Engineering a minibinder against SarZ

The site considered here on SarZ, an HTH-type transcriptional regulator from Lactobacillaceae, poses a mixed chemical problem. It presents aromatic side chains, the edge of a strand, and a helical surface bearing both acids and bases. A binder must cover the nonpolar parts while replacing the hydrogen bonds that polar groups give up when water is displaced.

The target sequence is: MAPDDMTLTNQLCFSVYHASRLFTKFYKQALEPFQLTYPQYLVLLSLWEEDRQPLHKLGERLDFGSNTLTPLLKRMETNGWLTRSLPATDHRQLIVSLTEQARDTKPEIFAAIHQCVAQQNVDVSKYNDTLAMNHELIATLQRMLK

The starting binder, 69 residues long, is: QRYSFFTGRTVEESIREFRRNIRRLRRRLREAERSDGPGAAEEIAYLRRALRRALRAYRAFLRYVRRQQ

Computed backbone of the complex, before any changes:
């Protein structure tokens, strides 16, 4: 019934799950000095790329449900990383914007992450290959869920 | 070239971002020092602290880079 090739280590789904857990553990360590969680860091990554995003766009980009995103953003706002405001033109659409603190601290955050992984550097080729394979997997899974 | 697996950035990209941020902070400090408006003293104090932190972090990063060579 359960073939030997159905072991946990042969499951692609477990491989992805395990890597995700390990990323979370690493970022928890690297981000501790800033009192940021890994999901909060992902919010900052999106806003550093494109500031002043509607809440729904941010949620779609990060694949966060509103039950996760809303309380996460409230804590980030309390800690001075971002603000949420309603534009005069659409009262149902919050705009999420970086604070000066978030813009000023960006290089320090990246430097802390760099310094935490000094032993784990890879060459550009390996990094790019890994990223491309993950993007392909994500695209396949997205098509299958439609 | 060595990539940080966790930032997706090269060392050179990180150095450029530090320089950009420090340049921006210095510009804002000069502007605040020329201002006589309310809150100028508080803005100057914040900018001086932010610039000191940025410079300290940049120097630490350059030391880290040097050790990787």
């Amino acid at each position: 019934m359960a073939p030997d090739d159905m072991t946990l280590t042969n499951q692609l789904c477990f491989s992805v799950y395990h890597a995700s857990r390990l990323f979370t553990k690493f970022y928890k360590q690297a981000l501790e000095p800033f009192q940021l969680t890994y999901p909060q860091y992902l919010v900052l990554l999106s806003l550093w790329e494109e500031d002043r995003q509607p809440l729904h766009k941010l949620g779609e980009r990060l694949d966060f449900g509103s039950n996760t995103l809303t309380p996460l953003l409230k804590r980030m706002e309390t800690n001075g990383w971002l603000t949420r405001s309603l534009p005069a033109t659409d009262h149902r659409q919050l705009i999420v914007s970086l604070t000066e603190q978030a813009r000023d601290t960006k290089p320090e955050i990246f430097a802390a992450i760099h310094q935490c992984v000094a032993q784990q550097n890879v060459d550009v080729s390996k990094y790019n290959d890994t990223l491309a394979m993950n993007h392909e997997l994500i695209a396949t899974l997205q098509r299958m869920l439609k | 070239q060595r990539y940080s697996f966790f930032t997706g950035r090269t060392v050179e990209e990180s150095i450029r971002e530090f320089r950009r941020n420090i340049r921006r902070l210095r510009r804002r400090l000069r502007e605040a020092e020329r201002s006589d408006g309310p809150g100028a003293a508080e803005e100057i104090a914040y900018l001086r602290r932010a610039l000191r932190r940025a410079l300290r972090a940049y120097r630490a990063f350059l030391r880290y880079v040097r050790r990787q060579q």

All structures and outcomes here are computed predictions, not measurements.

Initially, the binder's short strand pairs with target Val122, and the following loop meets target Phe23, Phe26 and Tyr27. Its two helices lie along the target from Glu100 to Ala118. Each mutant is made from, and compared with, the best design so far, called the working design. Mutations are always in the binder.

1. F6A+R24K gives a large loss of predicted affinity. Binder Phe6, in the loop, lies against target Phe23, Phe26, Tyr27 and Val117, while Arg24, in the first helix, forms a salt bridge with target Asp104. The mutant cannot be placed reliably on the target. Lysine preserves the charge whereas alanine removes a whole ring, so F6A is the likelier cause, though the two are not separated.

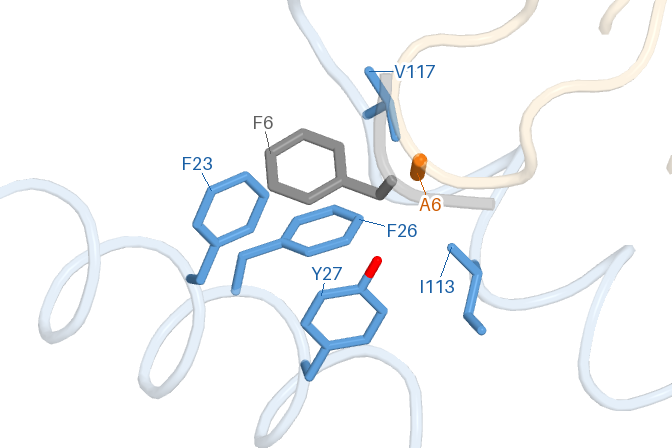
F6A, with the old side chain gray, the new one orange, and target Phe23, Phe26, Tyr27, Ile113 and Val117 blue. In every panel, a dashed line is a polar contact in that particular model; some don't hold up in repeat predictions, and the text doesn't count them.

2. For S14T+Q68E, the computed verdict is a gain. In the binder's first helix, Thr14 keeps serine's hydrogen bond to target His114 and, with its extra methyl group, adds packing against that residue and Ala111. Near the binder's end, Gln68 only grazes target Ala118, whereas Glu68 rests against Gln119. Either change could be responsible, and both enter the working design.

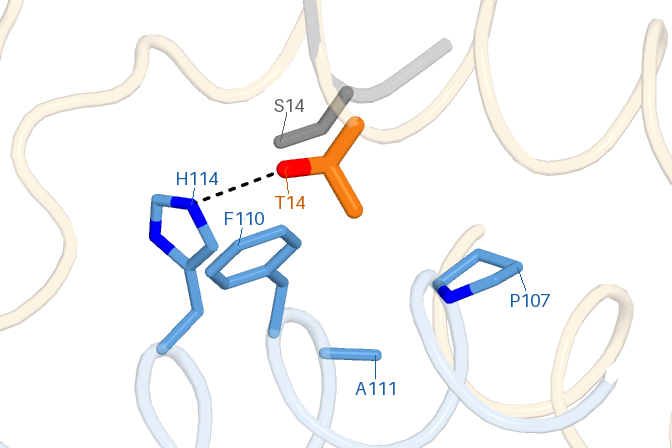
S14T beside target Pro107, Phe110, Ala111 and His114.

3. The F6Y+E17V change is predicted to hurt badly, and no dependable complex emerges. Tyrosine brings a hydroxyl into the target's aromatic cluster, where it may lack room or a partner. Valine, in the first helix, cannot replace the salt bridge from binder Glu17 to target Lys106. Both are plausible costs.

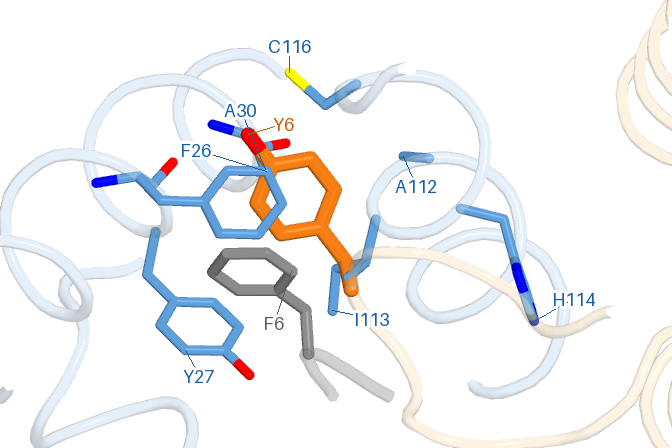
F6Y overlaid on the earlier pose, near target Phe26, Tyr27, Ala30 and Ile113.

4. With S4R+E17L in the binder, modelled binding worsens. Strand position 4 makes only glancing contact as either serine or arginine. Leu17 touches target Pro107 and Phe110 but gives up glutamate's salt bridge to Lys106, suggesting that nonpolar contact here does not repay the lost charge pair.

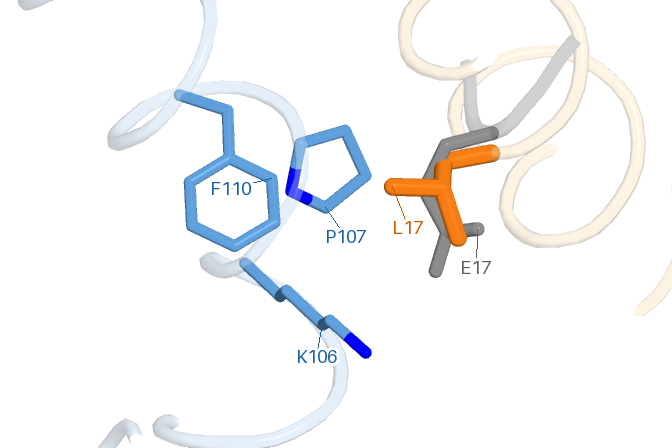
E17L beside target Lys106, Pro107 and Phe110.

5. The F6V+F18I mutant is expected to bind more weakly than the working design. Binder Val6 reaches the same nonpolar partners as phenylalanine but loses the backbone hydrogen bond to target Tyr27. In the first helix, Ile18 retains target Pro107 and Ala111 but lets go of Glu108. Smaller, branched side chains may fill these spaces less well than rings.

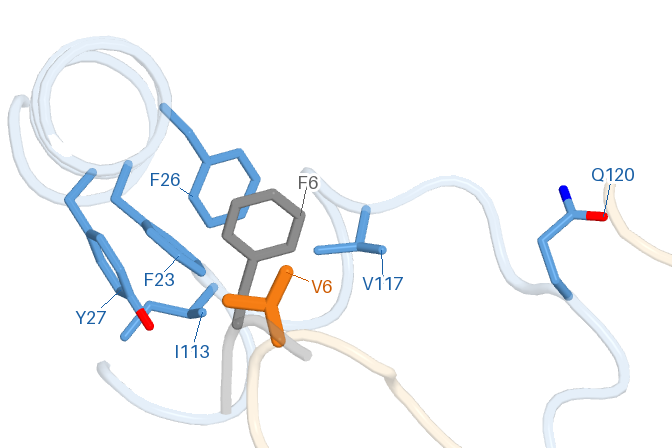
F6V among target Phe23, Phe26, Tyr27 and Val117.

6. N21P+A60M brings a loss of predicted affinity. Binder Asn21 hydrogen-bonds to the backbone of target Asp104; proline loses that bond, keeping only the contact with Pro107, and the binder shifts. Position 60, in the second helix, hardly reaches target Gln115 before or after. Proline is the stronger suspect, since it also lacks the amide hydrogen that a helix uses internally.

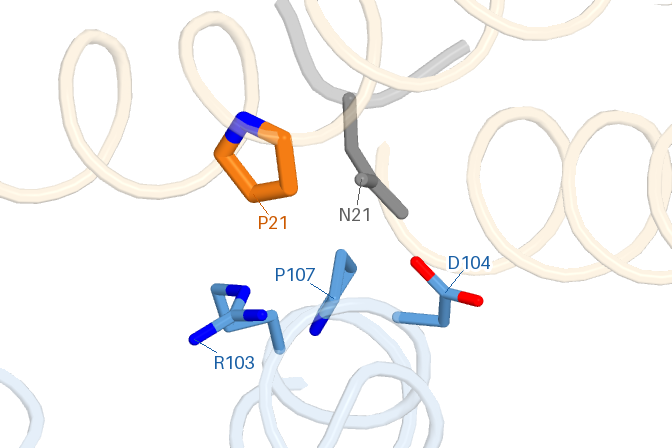
N21P beside target Arg103, Asp104 and Pro107.

7. For R2Y+F6L, the computed verdict is a gain. On the binder's strand, Tyr2 exchanges arginine's hydrogen bonds to target Gln119 and Asn121 for packing along Asn121, Val122 and Asp123, a surface that a flat ring may suit. Binder Leu6 keeps the aromatic cluster and the bond to target Tyr27, trades Val117 for Ile113 and Gln120, and adds a backbone hydrogen bond to Gln120. Both mutations are carried forward, although this pair alone cannot apportion the credit.

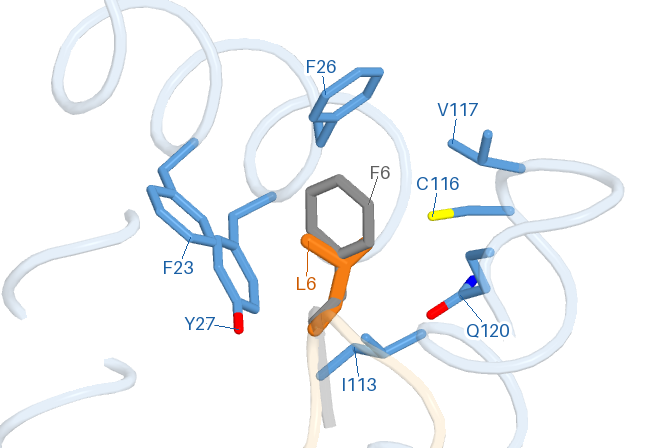
F6L among target Phe23, Phe26, Tyr27, Ile113 and Gln120.

8. The Q1N+Y3G change is predicted to hurt. Binder Gln1 and Tyr3 pair backbone to backbone with target Val124 and Val122, respectively, and Tyr3 also lies against target Val124 and Tyr127. Neither replacement holds a stable contact. Glycine can make backbone hydrogen bonds, but its flexibility and missing side chain probably leave the strand less able to stay in place.

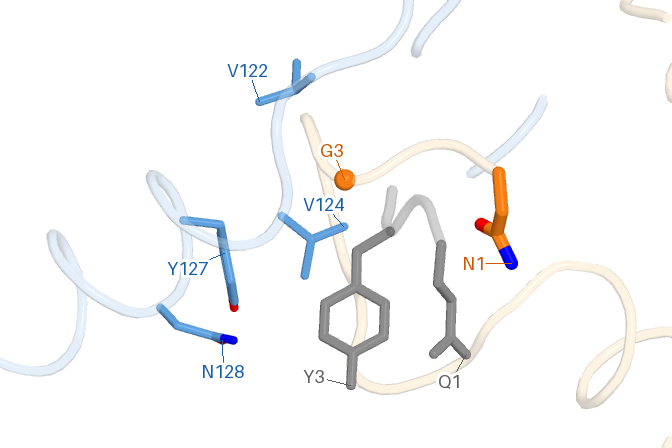
Q1N+Y3G beside target Val122, Val124, Tyr127 and Asn128.

9. With F18Y+R53Y, modelled binding worsens sharply, leaving no trustworthy arrangement of the chains. Binder Phe18 sits against target Pro107, Glu108 and Ala111, where an added hydroxyl may be crowded. In the second helix, replacing Arg53 removes the positive charge that pairs with target Glu108. Either could disrupt this shared patch.

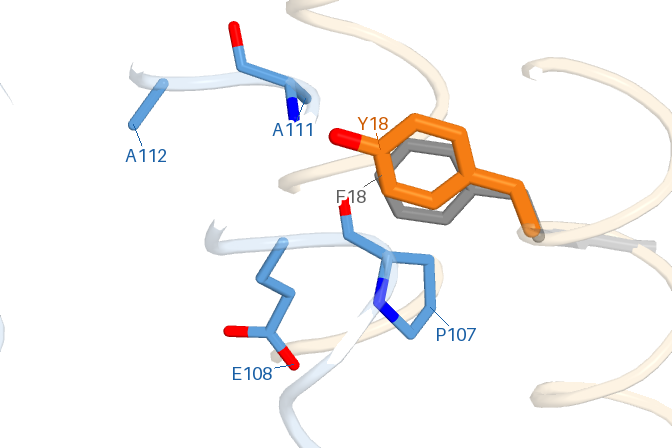
F18Y overlaid on the earlier pose, near target Pro107, Glu108, Ala111 and Ala112.

10. The Y2M+L25A mutant is expected to bind more weakly than the working design. Met2 abandons tyrosine's packing along the target strand, and binder Gln1 and Tyr3 lose their backbone pairing. In the first helix, Ala25 loses leucine's contact with target Asp104. The ring at position 2 may help to align its neighbours, although the helix mutation could also contribute.

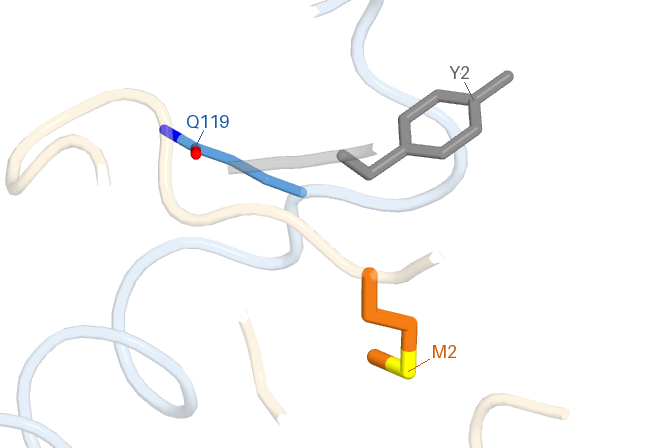
Y2M near target Gln119, with the old binder overlaid on the new pose.

11. L25K+A57L gives a large loss of predicted affinity. Binder Leu25 touches target Asp104, and Ala57, in the second helix, touches target Glu108. A lysine near aspartate looks reasonable, while leucine may be too bulky for alanine's place. With no reliable model of the mutant complex, contacts cannot settle the cause.

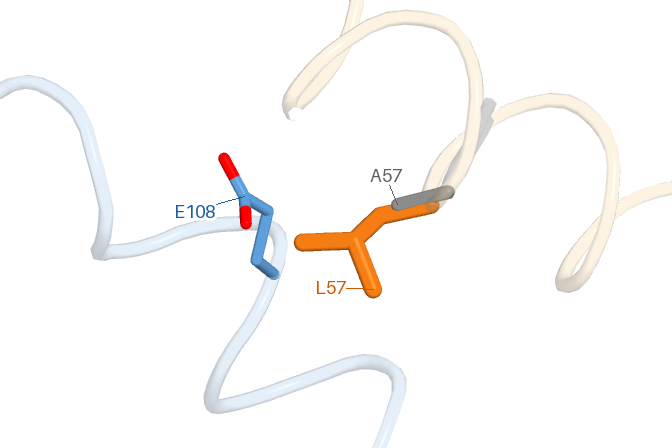
A57L overlaid on the earlier pose, beside target Glu108.

12. For E17W, the computed verdict is a large loss. This single mutation removes the binder's salt bridge to target Lys106, and the binder no longer settles into a credible position. Position 17 is therefore sensitive in its own right, although the lost charge and the added bulk of the indole ring cannot be told apart.

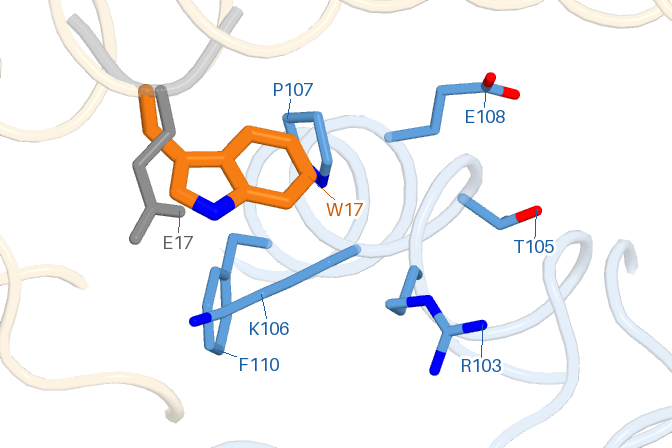
E17W overlaid on the earlier pose, near target Arg103, Lys106, Pro107 and Phe110.

13. The F61H+Y64H change is predicted to hurt. In the binder's second helix, His61 keeps target Ala111 and His114 but loses Gln115. Binder His64 still meets target His114 and Gln115 and adds Ala118, yet lacks tyrosine's hydrogen bond to the His114 backbone. The smaller, more polar rings probably cover this surface less effectively.

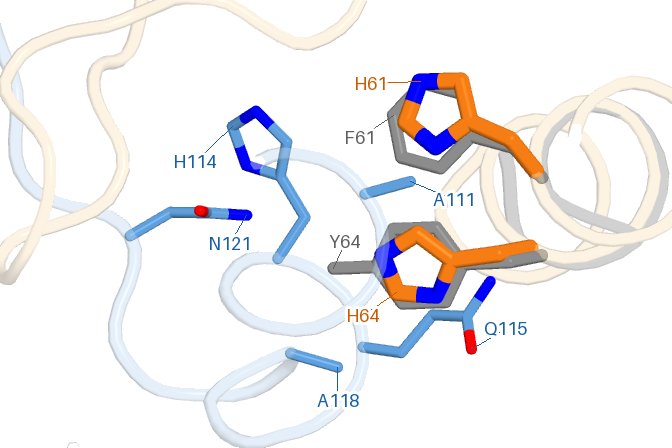
F61H+Y64H beside target Ala111, His114, Gln115 and Ala118.

14. With L6I+A60Q, modelled binding worsens. Binder Ile6 keeps the aromatic cluster and gains target Val117, but loses Ile113 and both the packing and the backbone hydrogen bond with Gln120. Position 60 remains peripheral. As with valine, branching next to the backbone may fit the loop poorly.

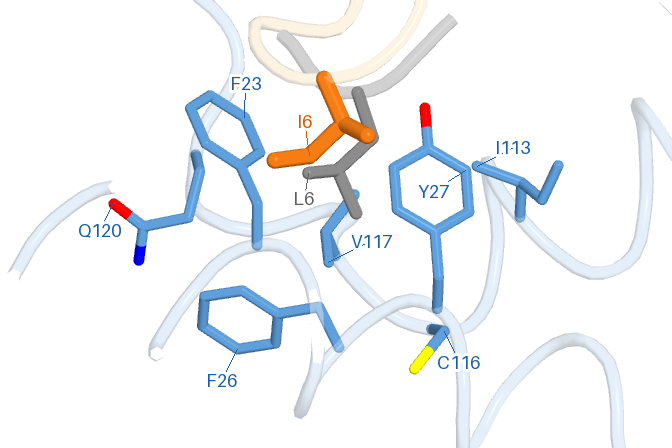
L6I among target Phe23, Phe26, Tyr27, Val117 and Gln120.

15. The L6F mutant is expected to bind more strongly than the working design, and replaces it. Binder Phe6 keeps the aromatic cluster and regains target Val117, while giving up Ile113 and the backbone hydrogen bond to Gln120. A ring seems to suit this cluster better than leucine does. The reversion also clarifies mutant 7: its gain can now be assigned to R2Y, which stays.

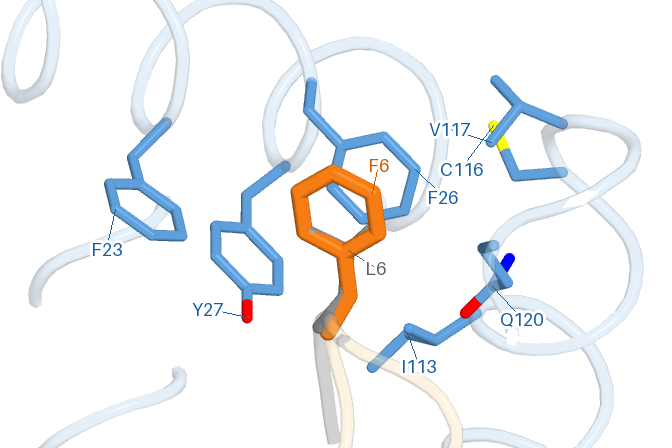
L6F among target Phe23, Phe26, Tyr27, Val117 and Gln120.

16. R9Q+E17D brings a loss of predicted affinity. In the binder's loop, Gln9 retains arginine's contact with target Phe110 and removes a positive charge near Lys106, which ought to be favorable. Binder Asp17, however, touches target Pro107 instead of bridging to Lys106. Being one methylene shorter than glutamate, it apparently has the charge but not the reach.

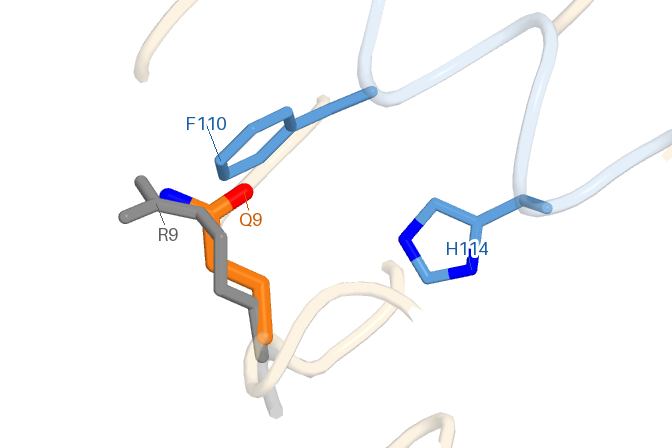
R9Q beside target Phe110 and His114.

17. For R9Q+Y64E, the computed verdict is a large loss. Binder Gln9 again keeps target Phe110. Glu64 touches only target Ala118, surrendering tyrosine's packing against His114 and Gln115 and its hydrogen bond to the target backbone. Together with mutant 13, this points to a role for binder Tyr64, though neither mutant isolates it.

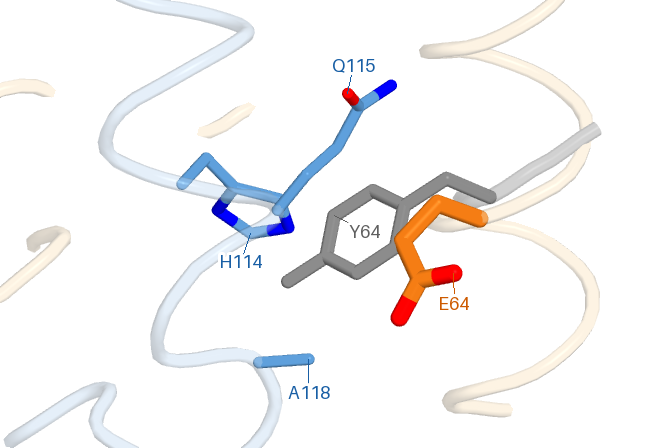
Y64E beside target His114, Gln115 and Ala118.

18. The Q1G+E17D change is predicted to hurt badly. Asp17 again misses the salt bridge to target Lys106. Gly1 loses glutamine's packing and backbone pairing with target Val124, and binder Tyr2 slips off target Val122 and Asp123. A frayed strand end may explain why the loss exceeds that of mutant 16.

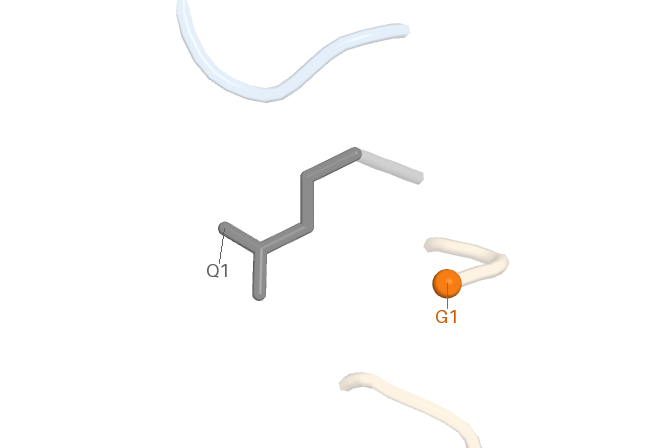
Q1G, with the old binder overlaid on the new pose and no target residue near enough to draw.

19. With E43H+A57K, modelled binding worsens sharply. In the binder's second helix, His43 replaces a like-charge approach to target Glu100 with a hydrogen bond, and Lys57 still touches target Glu108, though without a salt bridge. These local contacts do not explain the result. Binder Arg53 does lose its hydrogen bond to target Thr105, and crowding at position 57 would fit both this mutant and mutant 11.

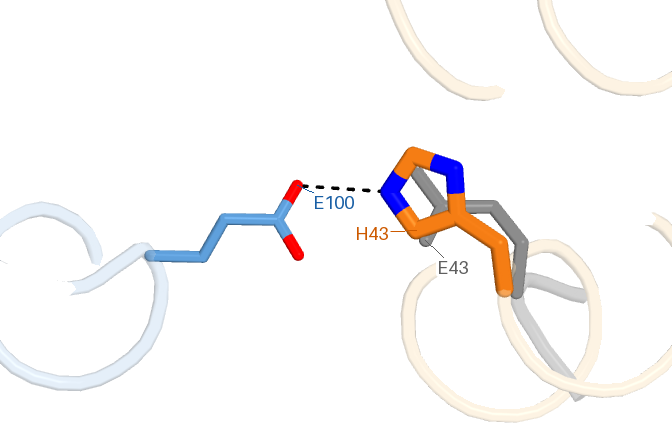
E43H beside target Glu100.

The best design overall is mutant 15, which differs from the start by R2Y+S14T+Q68E. It is predicted to bind far better than the starting binder, and its interface is modelled with confidence.

Its sequence is: QYYSFFTGRTVEETIREFRRNIRRLRRRLREAERSDGPGAAEEIAYLRRALRRALRAYRAFLRYVRREQ

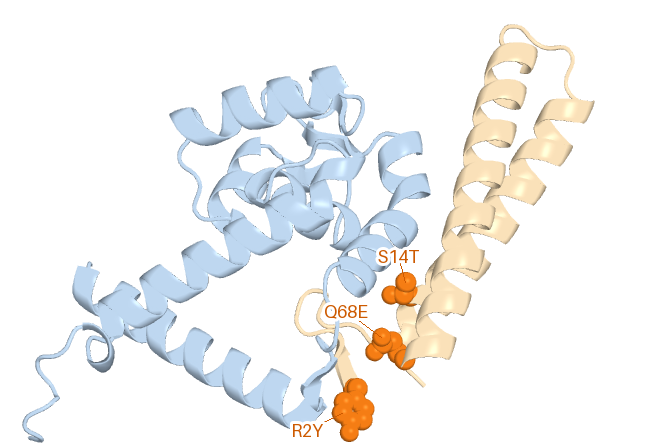
The final complex, with the target pale blue, the binder pale orange, and the side chains changed by R2Y+S14T+Q68E as orange spheres.

The predictions favor a binder that engages all three parts of this site. Along the target strand, they favor backbone pairing through binder Gln1 and Tyr3, with a tyrosine at position 2 covering target Asn121 to Asp123. At the aromatic cluster, binder position 6 prefers phenylalanine, with leucine a workable second. Near target Ala111, His114 and Gln115, the favored binder residues are the aromatic Phe18, Phe61 and Tyr64, together with Thr14, whose benefit is not separated from that of Glu68.

On the charged surface, the predictions favor opposite charges of sufficient reach, most clearly binder Glu17 against target Lys106. Binder Arg24, Arg28 and Arg53 meet the target's acids, and binder Asn21 bonds to its backbone. Tryptophan at position 17 is disfavored on its own. The other cautions come from paired mutations and are less certain: avoid glycine in the strand, proline at 21, a shorter or nonpolar side chain at 17, alanine at 6, an added hydroxyl or beta branching at 6 or 18, and bulk at 57.